# What does HypA ask of a nanobody?

Target: hydrogenase maturation nickel metallochaperone HypA, from Bacteria: MHETHLFKNILKYLEAEEKEASKKIAKIYVTISEFGTLTPEHFEDHCRETFSGTKWEDMDIEIDRIPFGPEFNITKIDFAN

Starting design, a nanobody numbered sequentially along the chain: QVQLQESGGGLVQPGGSLRLSCSASGSIISRYRLGWYRQALGKQRELVANIGPSGSTDYIDSVKGRFTISRDNAKNMVYLQMNSLKPEDTAVYFCNAKYRFIYRGGGGYNYWGQGTQVTVSS

Computed backbone of the complex, before any changes:
């Protein structure tokens, strides 16, 4: 997976979800496949780079490794008040 | 490992002010979400305020406008300024440090202090 493309898609997705909910995102839940090249550590590093200076800079992220499924998926979003 | 130590609790009259401090040792906390929780006698521990690594803050409704959380990363400190105190603010106050990346099934980086008593009574 090309990580730059992944993170551009994540940003677009989070903006759309905030707009639809009319609430700020406080936490996201993600899954990362055990069989892809994306590791949780690489994901963390990219999150720091991508979200720095954005409204999601302090967003909490819960990571679950899965043996089967897509290389990456956002499975749940918690909104702030 | 992060070790948290609260201070600044005490007895105060309604309408008074207190400032709680929490020092962290054992590791640098600049990448952690820091928070204050409280537990009144016979009740569950509840969030009061938290502050993210970049300084974003969040408060429960009952303390908005009265309490202010802040952090000093250079000193590894977090503070809770409590103004206009009410009897219902009486509780043990706990400092908390939580890493923003949480791993399901892995060891959590979620640390607690031992607490400091705040009592608001006439």
């Amino acid at each position: 997976m090309h990580e730059t493309h992944l993170f551009k898609n994540i940003l677009k997705y989070l903006e759309a979800e905030e707009k639809e909910a009319s609430k700020k995102i406080a936490k996201i839940y993600v899954t990362i496949s055990e069989f892809g090249t994306l590791t949780p550590e690489h994901f963390e590093d990219h999150c720091r780079e991508t979200f720095s200076g954005t409204k999601w800079e302090d967003m909490d992220i819960e990571i679950d490794r899965i043996p089967f499924g897509p290389e990456f998926n956002i499975t749940k979003i918690d909104f702030a008040n | 490992q992060v070790q948290l130590q609260e201070s600044g609790g005490g007895l105060v009259q309604p309408g008074g002010s207190l400032r709680l401090s929490c020092s962290a040792s054992g590791s640098i906390i600049s990448r952690y979400r820091l928070g204050w929780y409280r537990q009144a006698l016979g009740k569950q521990r509840e969030l009061v305020a938290n502050i993210g690594p970049s300084g974003s803050t969040d408060y429960i409704d009952s303390v908005k406008g009265r309490f202010t959380i802040s952090r000093d990363n250079a000193k590894n400190m977090v503070y809770l300024q409590m103004n206009s105190l009410k009897p219902e603010d009486t509780a043990v106050y706990f400092c908390n440090a939580k890493y923003r990346f949480i791993y399901r099934g892995g060891g959590g980086y979620n640390y607690w202090g031992q607490g400091t008593q705040v009592t608001v009574s006439s």

Structures and outcomes alike are computed, not measured: each effect comes from comparing how a structure prediction model scores the interfaces.

## 1. P53S/R100Y/I102V

The starting design is our first incumbent. Real talk, is P53S/R100Y/I102V bad news for binding?

Prediction: Yes, binding suffers, and the incumbent stays.

P53, in CDR2, packs against target D58. In CDR3, the R100 side chain hydrogen-bonds to the backbone of target E57 and M59, while I102 lies against target E62 and pairs backbone to backbone with I61 and I63. The variant's pose is too uncertain to read new contacts from. Losing the arginine's charged, hydrogen-bonding side chain may be part of the cost, but three replacements came together and none can be blamed alone.

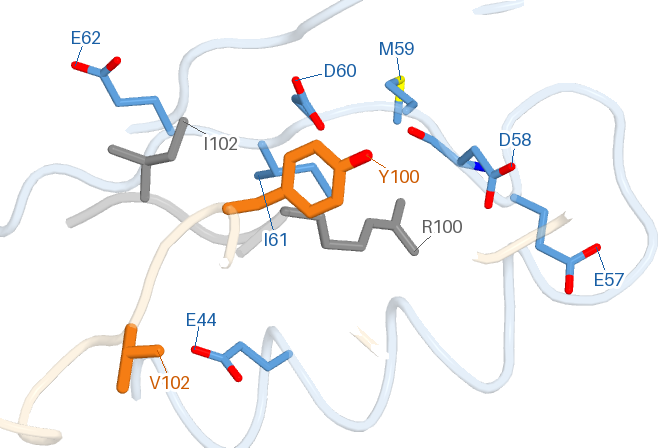
R100Y and I102V laid onto the earlier design's pose, near target E57, M59, I61 and E62, with old side chains gray, new ones orange and target residues blue. Throughout, dashed lines are the polar contacts of just the one model drawn; the discussion ignores those that don't recur across predictions.

## 2. R33F/Y103F

Does R33F/Y103F make this binder a weaker binder of the target?

Prediction: Yes, weaker. The incumbent holds.

R33, in CDR1, forms a salt bridge with target D60 and hydrogen-bonds to the backbone of D58. Y103, in CDR3, packs on target P40, E44 and I63 and hydrogen-bonds to E44. What replaces these contacts can't be said with confidence. Phenylalanine carries neither arginine's charge nor tyrosine's hydroxyl, so both changes probably strip out polar contacts. Which one matters more is still open.

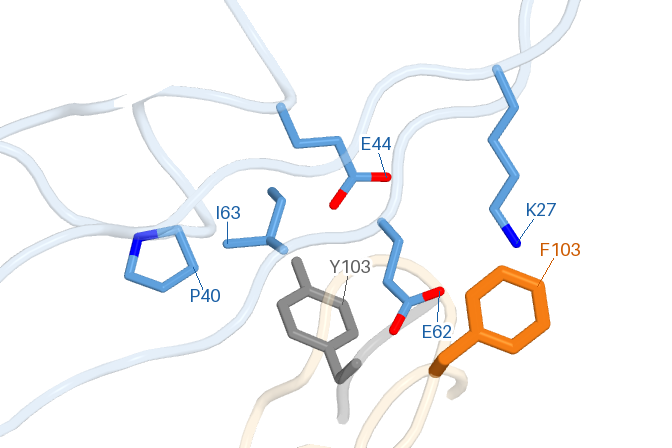
Y103F near target P40, E44 and I63.

## 3. S54K

Does S54K disrupt the binder's association with the target?

Prediction: Yes, association is disrupted. The incumbent remains.

S54 sits in CDR2. It packs on target E57 and hydrogen-bonds to D58 through both its backbone and its side chain. You might expect a lysine to enjoy two acidic neighbors, yet the model places it without conviction. One inference is that the longer side chain doesn't fit where a small hydroxyl did. Opposite charge nearby is no guarantee of a gain.

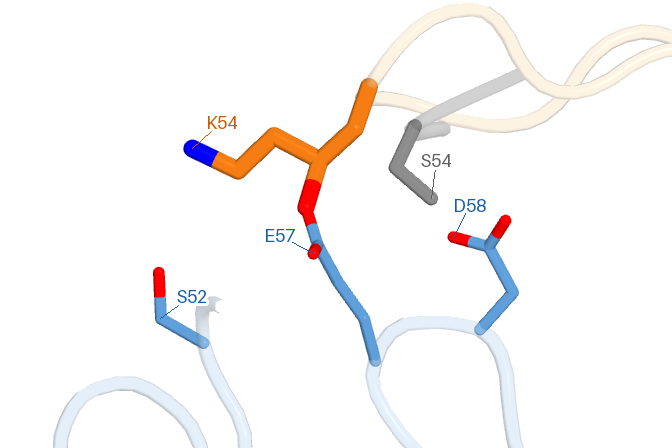
S54K near target E57 and D58.

## 4. G52A/R100Q

Should I prioritize G52A/R100Q when choosing which binders to make?

Prediction: No, deprioritize it; binding falls. The incumbent is unchanged.

G52, in CDR2, only grazes target D58. R100 is the busier residue, reaching the backbone of E57 and M59 with its side chain and pairing with I61 through its own backbone. The variant's contacts can't be trusted. Glutamine stays polar but loses the positive charge, which may weaken its hold on this acidic stretch. Because the two replacements arrived together, that remains a suspicion.

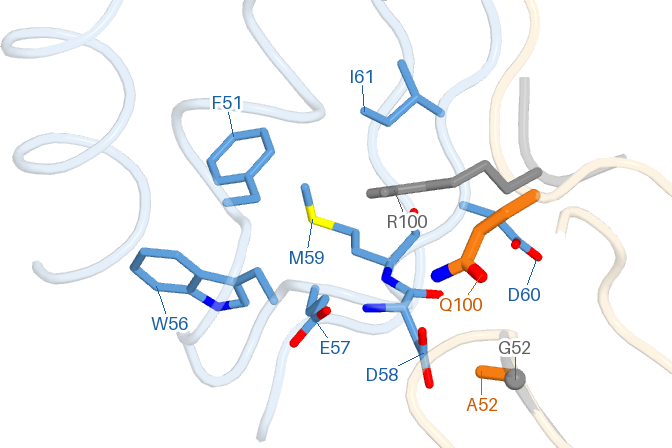
G52A and R100Q laid onto the earlier design's pose, near target E57, D58, M59 and I61.

## 5. Y103F

Now one half of an earlier pair, by itself. Real talk, is Y103F bad news for binding?

Prediction: Yes, binding suffers, and the incumbent stays put.

Here the credit is clean, since nothing else changes. Y103 of the binder packs on target P40, E44 and I63 and hydrogen-bonds to E44. Phenylalanine keeps the aromatic ring and drops the hydroxyl. The new pose is unsettled, but the likely reading is that this spot, beside an acidic residue, wants a polar group.

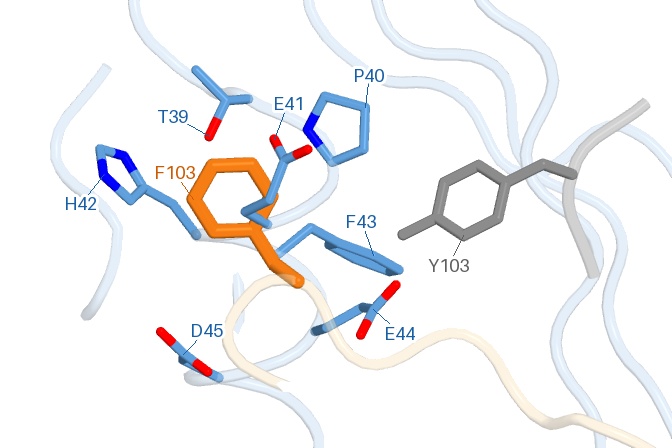
Y103F laid onto the earlier design's pose, near target P40, E41 and E44.

## 6. G52D/R100Y

Does G52D/R100Y make this binder a weaker binder of the target?

Prediction: Yes, weaker. The incumbent survives.

G52 lies close to target D58, with little real contact. R100 supplies side-chain hydrogen bonds to the backbone of E57 and M59. No reliable arrangement emerges for either new residue. An aspartate facing an aspartate invites repulsion, and tyrosine lacks arginine's charge, so both changes plausibly hurt. The trial can't divide the blame.

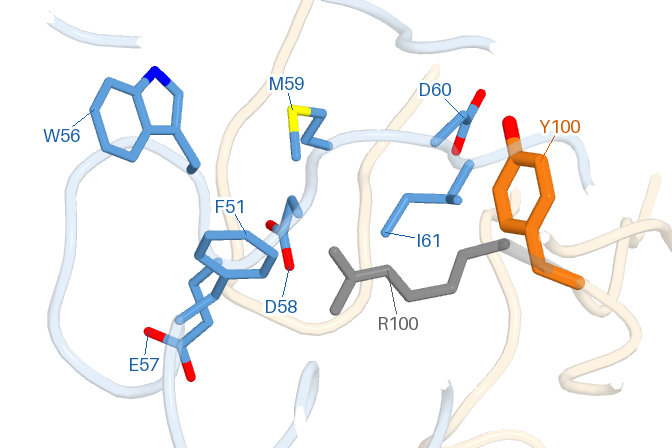
R100Y laid onto the earlier design's pose, near target E57, D58, M59 and I61.

## 7. F101N

Does F101N disrupt the binder's association with the target?

Prediction: Yes, association is disrupted. The incumbent carries on.

F101, in CDR3, packs on target E44, C47 and I61. This is a single replacement, so the loss belongs to it. The model gives no dependable picture of N101, but asparagine is smaller, polar and not aromatic. It is probably a poor substitute for a greasy ring lying against C47 and I61.

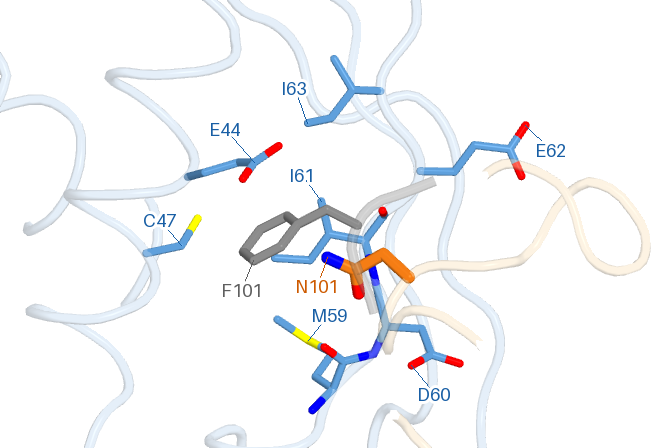
F101N laid onto the earlier design's pose, near target E44, C47 and I61.

## 8. R31D/K98R/Y103R

Should I prioritize R31D/K98R/Y103R when choosing which binders to make?

Prediction: Yes, prioritize it; binding rises. All three replacements carry forward into a new incumbent.

In CDR1, R31 sat near target R48, positive beside positive; D31 packs on R48 and forms a salt bridge with it. In CDR3, K98 had no steady target contact, while R98 forms a salt bridge with D60. Y103 gives up its hydrogen bond to E44 and its packing on I63, but R103 still packs on P40 and gains salt bridges with E41 and E44. F101 now also touches R48. Better charge matching is the natural inference, though the three share the credit.

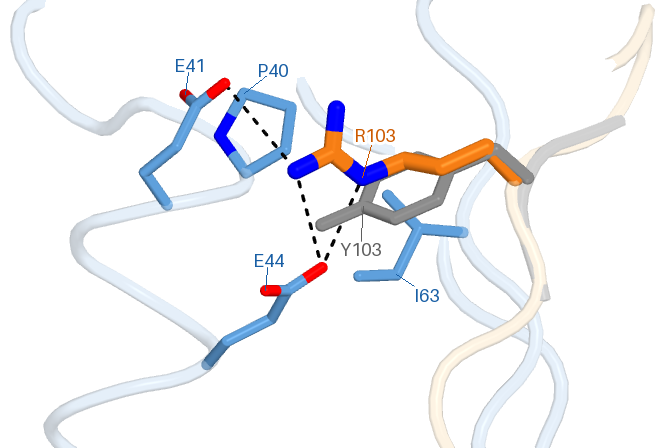
Y103R near target P40, E41, E44 and I63.

## 9. D31E/S54Y/F101Y

Real talk, is D31E/S54Y/F101Y bad news for binding?

Prediction: Yes, binding suffers, and by a large margin. The incumbent stays.

D31 holds its salt bridge with target R48, S54 hydrogen-bonds to D58, and F101 packs on E44, C47, R48 and I61. The variant's own contacts are left unresolved. Glutamate keeps the negative charge, so charge alone doesn't explain the drop. A large tyrosine in place of the small S54 is one plausible culprit, but the three changes can't be separated.

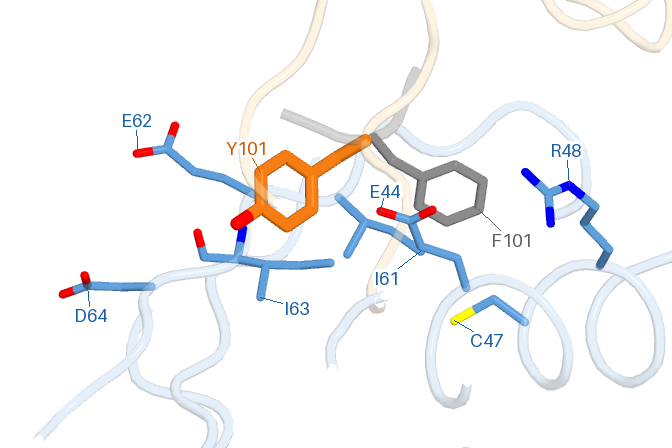
F101Y laid onto the earlier design's pose, near target E44, C47, R48 and I61.

## 10. G52L/S54F/F101I

Does G52L/S54F/F101I make this binder a weaker binder of the target?

Prediction: Yes, much weaker. The incumbent is kept.

Two CDR2 positions near target D58 and E57 become bulky and greasy, while F101 in CDR3 loses its aromatic ring. Where the new side chains settle is unclear. Leucine and phenylalanine can't hydrogen-bond through their side chains, so they suit this acidic patch poorly, as far as one can infer. How much F101I adds is unknown.

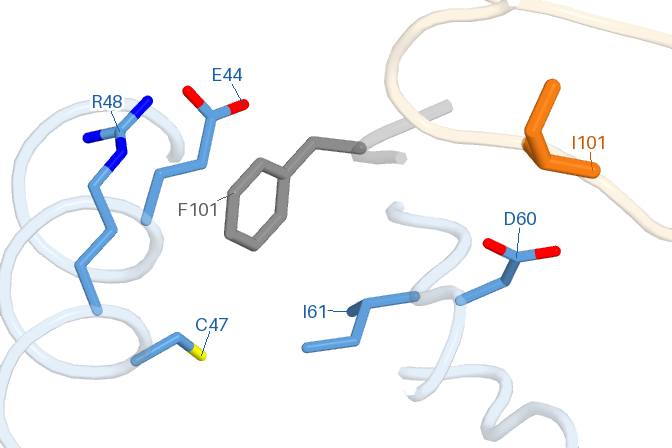
F101I laid onto the earlier design's pose, near target E44, C47, R48 and I61.

## 11. S54L/R104K

Does S54L/R104K disrupt the binder's association with the target?

Prediction: Yes, association is disrupted. The incumbent stands.

This time the new contacts are readable. L54 still packs on target E57 and keeps its backbone hydrogen bond to D58, but the side-chain hydrogen bond is gone. K104, in CDR3, keeps R104's backbone pairing with I63 and its packing on D64, and even adds a salt bridge with D64. The lost serine hydroxyl is therefore the likelier problem, though the pair was never split.

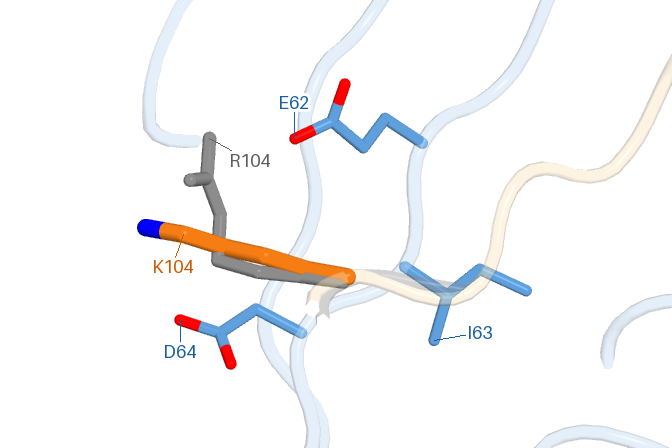
R104K near target E62, I63 and D64.

## 12. G52A/S56K

Should I prioritize G52A/S56K when choosing which binders to make?

Prediction: Yes, prioritize it; binding rises by a large margin. Both replacements join the incumbent.

A52 packs on target D58, which G52 scarcely met. S56, also in CDR2, had hydrogen-bonded to D58 through backbone and side chain; K56 loses both bonds and sits near K24, another positive charge. On paper that looks like a poor trade. Alanine's small added surface may help, but the contacts don't account for so large a gain, and the two replacements share it.

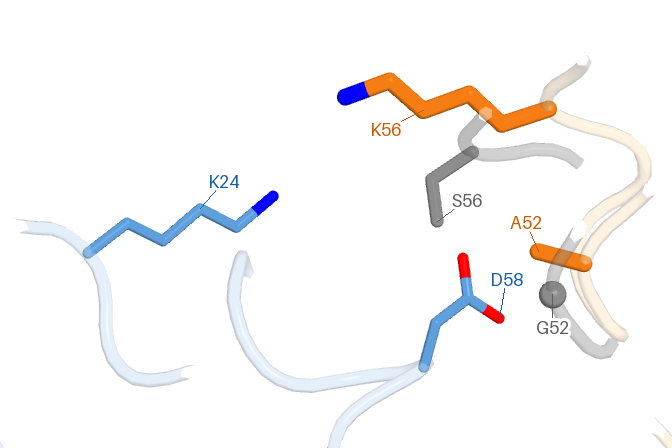
G52A and S56K near target K24 and D58.

## 13. I102F/R103K

Real talk, is I102F/R103K bad news for binding?

Prediction: Yes, binding suffers badly. The incumbent is retained.

I102 pairs through its backbone with target I61 and I63 and packs on E62. R103 packs on P40 and forms salt bridges with E41 and E44. The modelled variant offers no firm contacts to compare. Lysine keeps the positive charge, so the larger phenylalanine may be what fits badly, but the joint trial leaves that unproven.

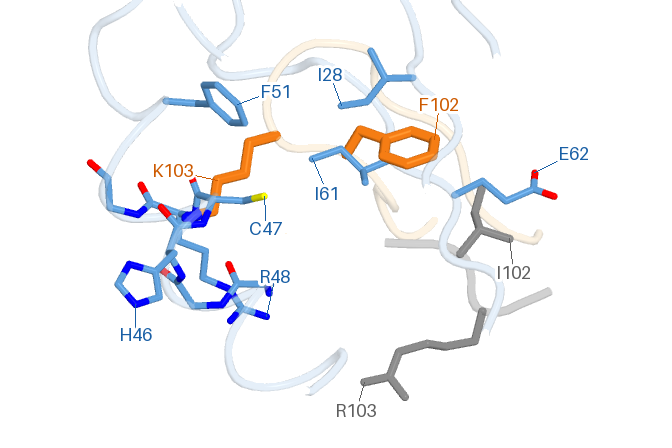
I102F and R103K laid onto the earlier design's pose, near target E44, I61 and E62.

## 14. S54G

Does S54G make this binder a weaker binder of the target?

Prediction: Yes, far weaker. The incumbent remains.

G54 keeps the backbone hydrogen bond to target D58 but loses the side-chain one, along with the packing on E57. Elsewhere, R100 gains a hydrogen bond to the backbone of W56, and R104 gains a salt bridge with E62. Those additions evidently don't compensate. With only one replacement, the inference is fairly direct: the serine side chain itself matters here.

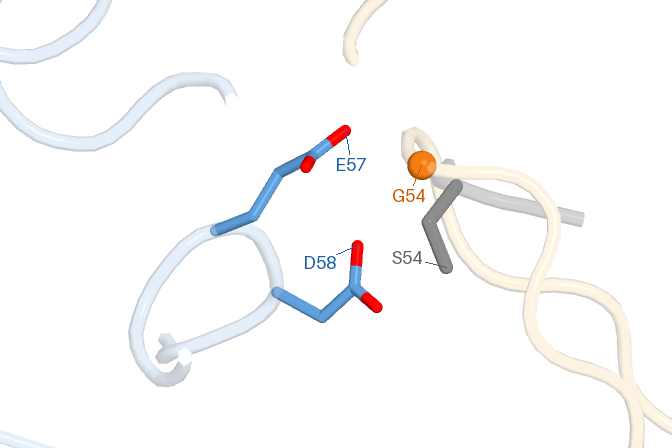
S54G near target E57 and D58.

## 15. Y99S

Does Y99S disrupt the binder's association with the target?

Prediction: No, association is promoted. Y99S carries forward into a new incumbent.

Y99, in CDR3, hydrogen-bonds to target R48. S99 makes no steady contact with the target, and R100 also loses its hydrogen bond to the backbone of E57. Contacts vanish, yet the prediction improves. The contacts don't explain why, and it's better to say so than to invent a reason.

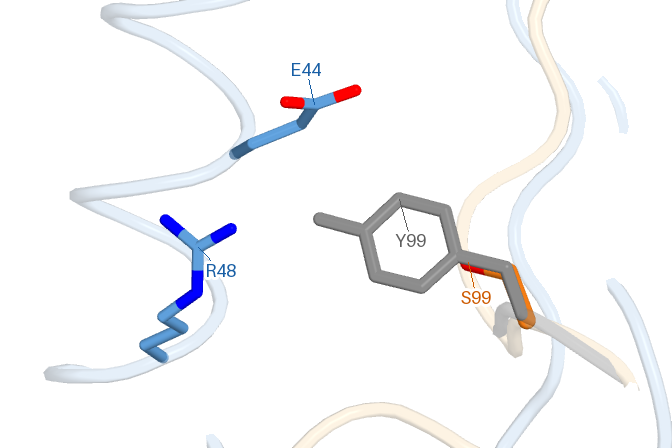
Y99S near target E44 and R48.

## 16. A52L/K56Y/I102S

Should I prioritize A52L/K56Y/I102S when choosing which binders to make?

Prediction: No, deprioritize it; binding falls steeply. The incumbent keeps its place.

L52 still packs on target D58. K56 had a salt bridge with E57, despite lying near K24, and Y56 has no steady contact. S102 keeps the backbone pairing with I61 and I63 but no longer packs on E62. R100 regains its bond to the E57 backbone, R104 gains a salt bridge with D64, and R98 moves out of K27's reach. Losing lysine's charge and isoleucine's bulk may outweigh all that, though the shares are unknown.

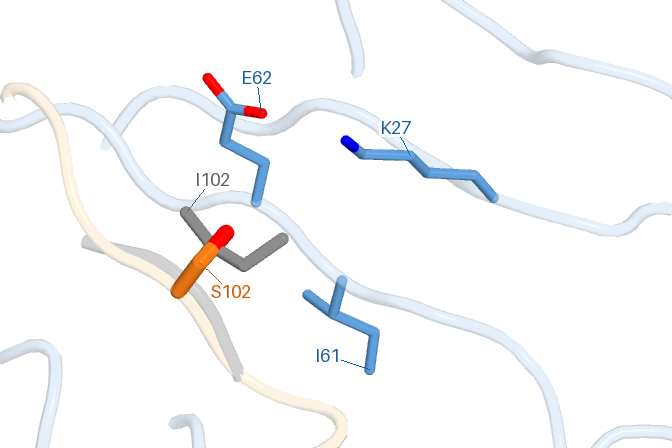
I102S near target K27, I61 and E62.

## The overall best

The best design is the one reached with Y99S. It differs from the start by R31D/G52A/S56K/K98R/Y99S/Y103R, and its predicted improvement over the start is large.

Final design: QVQLQESGGGLVQPGGSLRLSCSASGSIISDYRLGWYRQALGKQRELVANIAPSGKTDYIDSVKGRFTISRDNAKNMVYLQMNSLKPEDTAVYFCNARSRFIRRGGGGYNYWGQGTQVTVSS

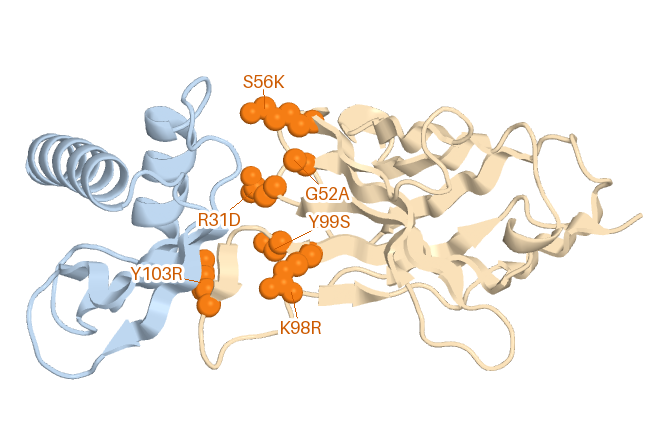
The whole final complex, target pale blue and binder pale orange, with the side chains that differ from the start as orange spheres.

## What this target wants from a binder

The predictions favor a binder that answers the target's charges. Its acidic residues, E41, E44, E57, D58, D60, E62 and D64, call for positive or hydrogen-bonding side chains, while R48 calls for a negative one.

In CDR1, D31 suits R48, though its benefit arrived in company. R33 bridges D60 and is best kept, although its only replacement was paired with a harmful one.

In CDR2, position 54 gives the firmest lesson: keep serine. Lysine and glycine each fail alone, and tyrosine, phenylalanine and leucine fail in combinations. At 52 and 56, alanine and lysine succeed as a pair; aspartate or leucine at 52, and tyrosine at 56, appear only in losing groups.

In CDR3, keep F101 as a nonpolar aromatic: asparagine fails alone, tyrosine and isoleucine only in groups. Position 103 wants a polar partner for E41 and E44. Phenylalanine fails there alone, arginine does well in a group, and lysine's one trial is confounded. R100 and I102 are best left alone, since every trial that replaced them lost, always with other changes. At 99, serine beats tyrosine for reasons the contacts don't show.

Avoid, then, bulk or bare glycine at 54, lost polarity at 103 and lost aromaticity at 101. And don't simply count contacts: some predicted gains came with fewer of them.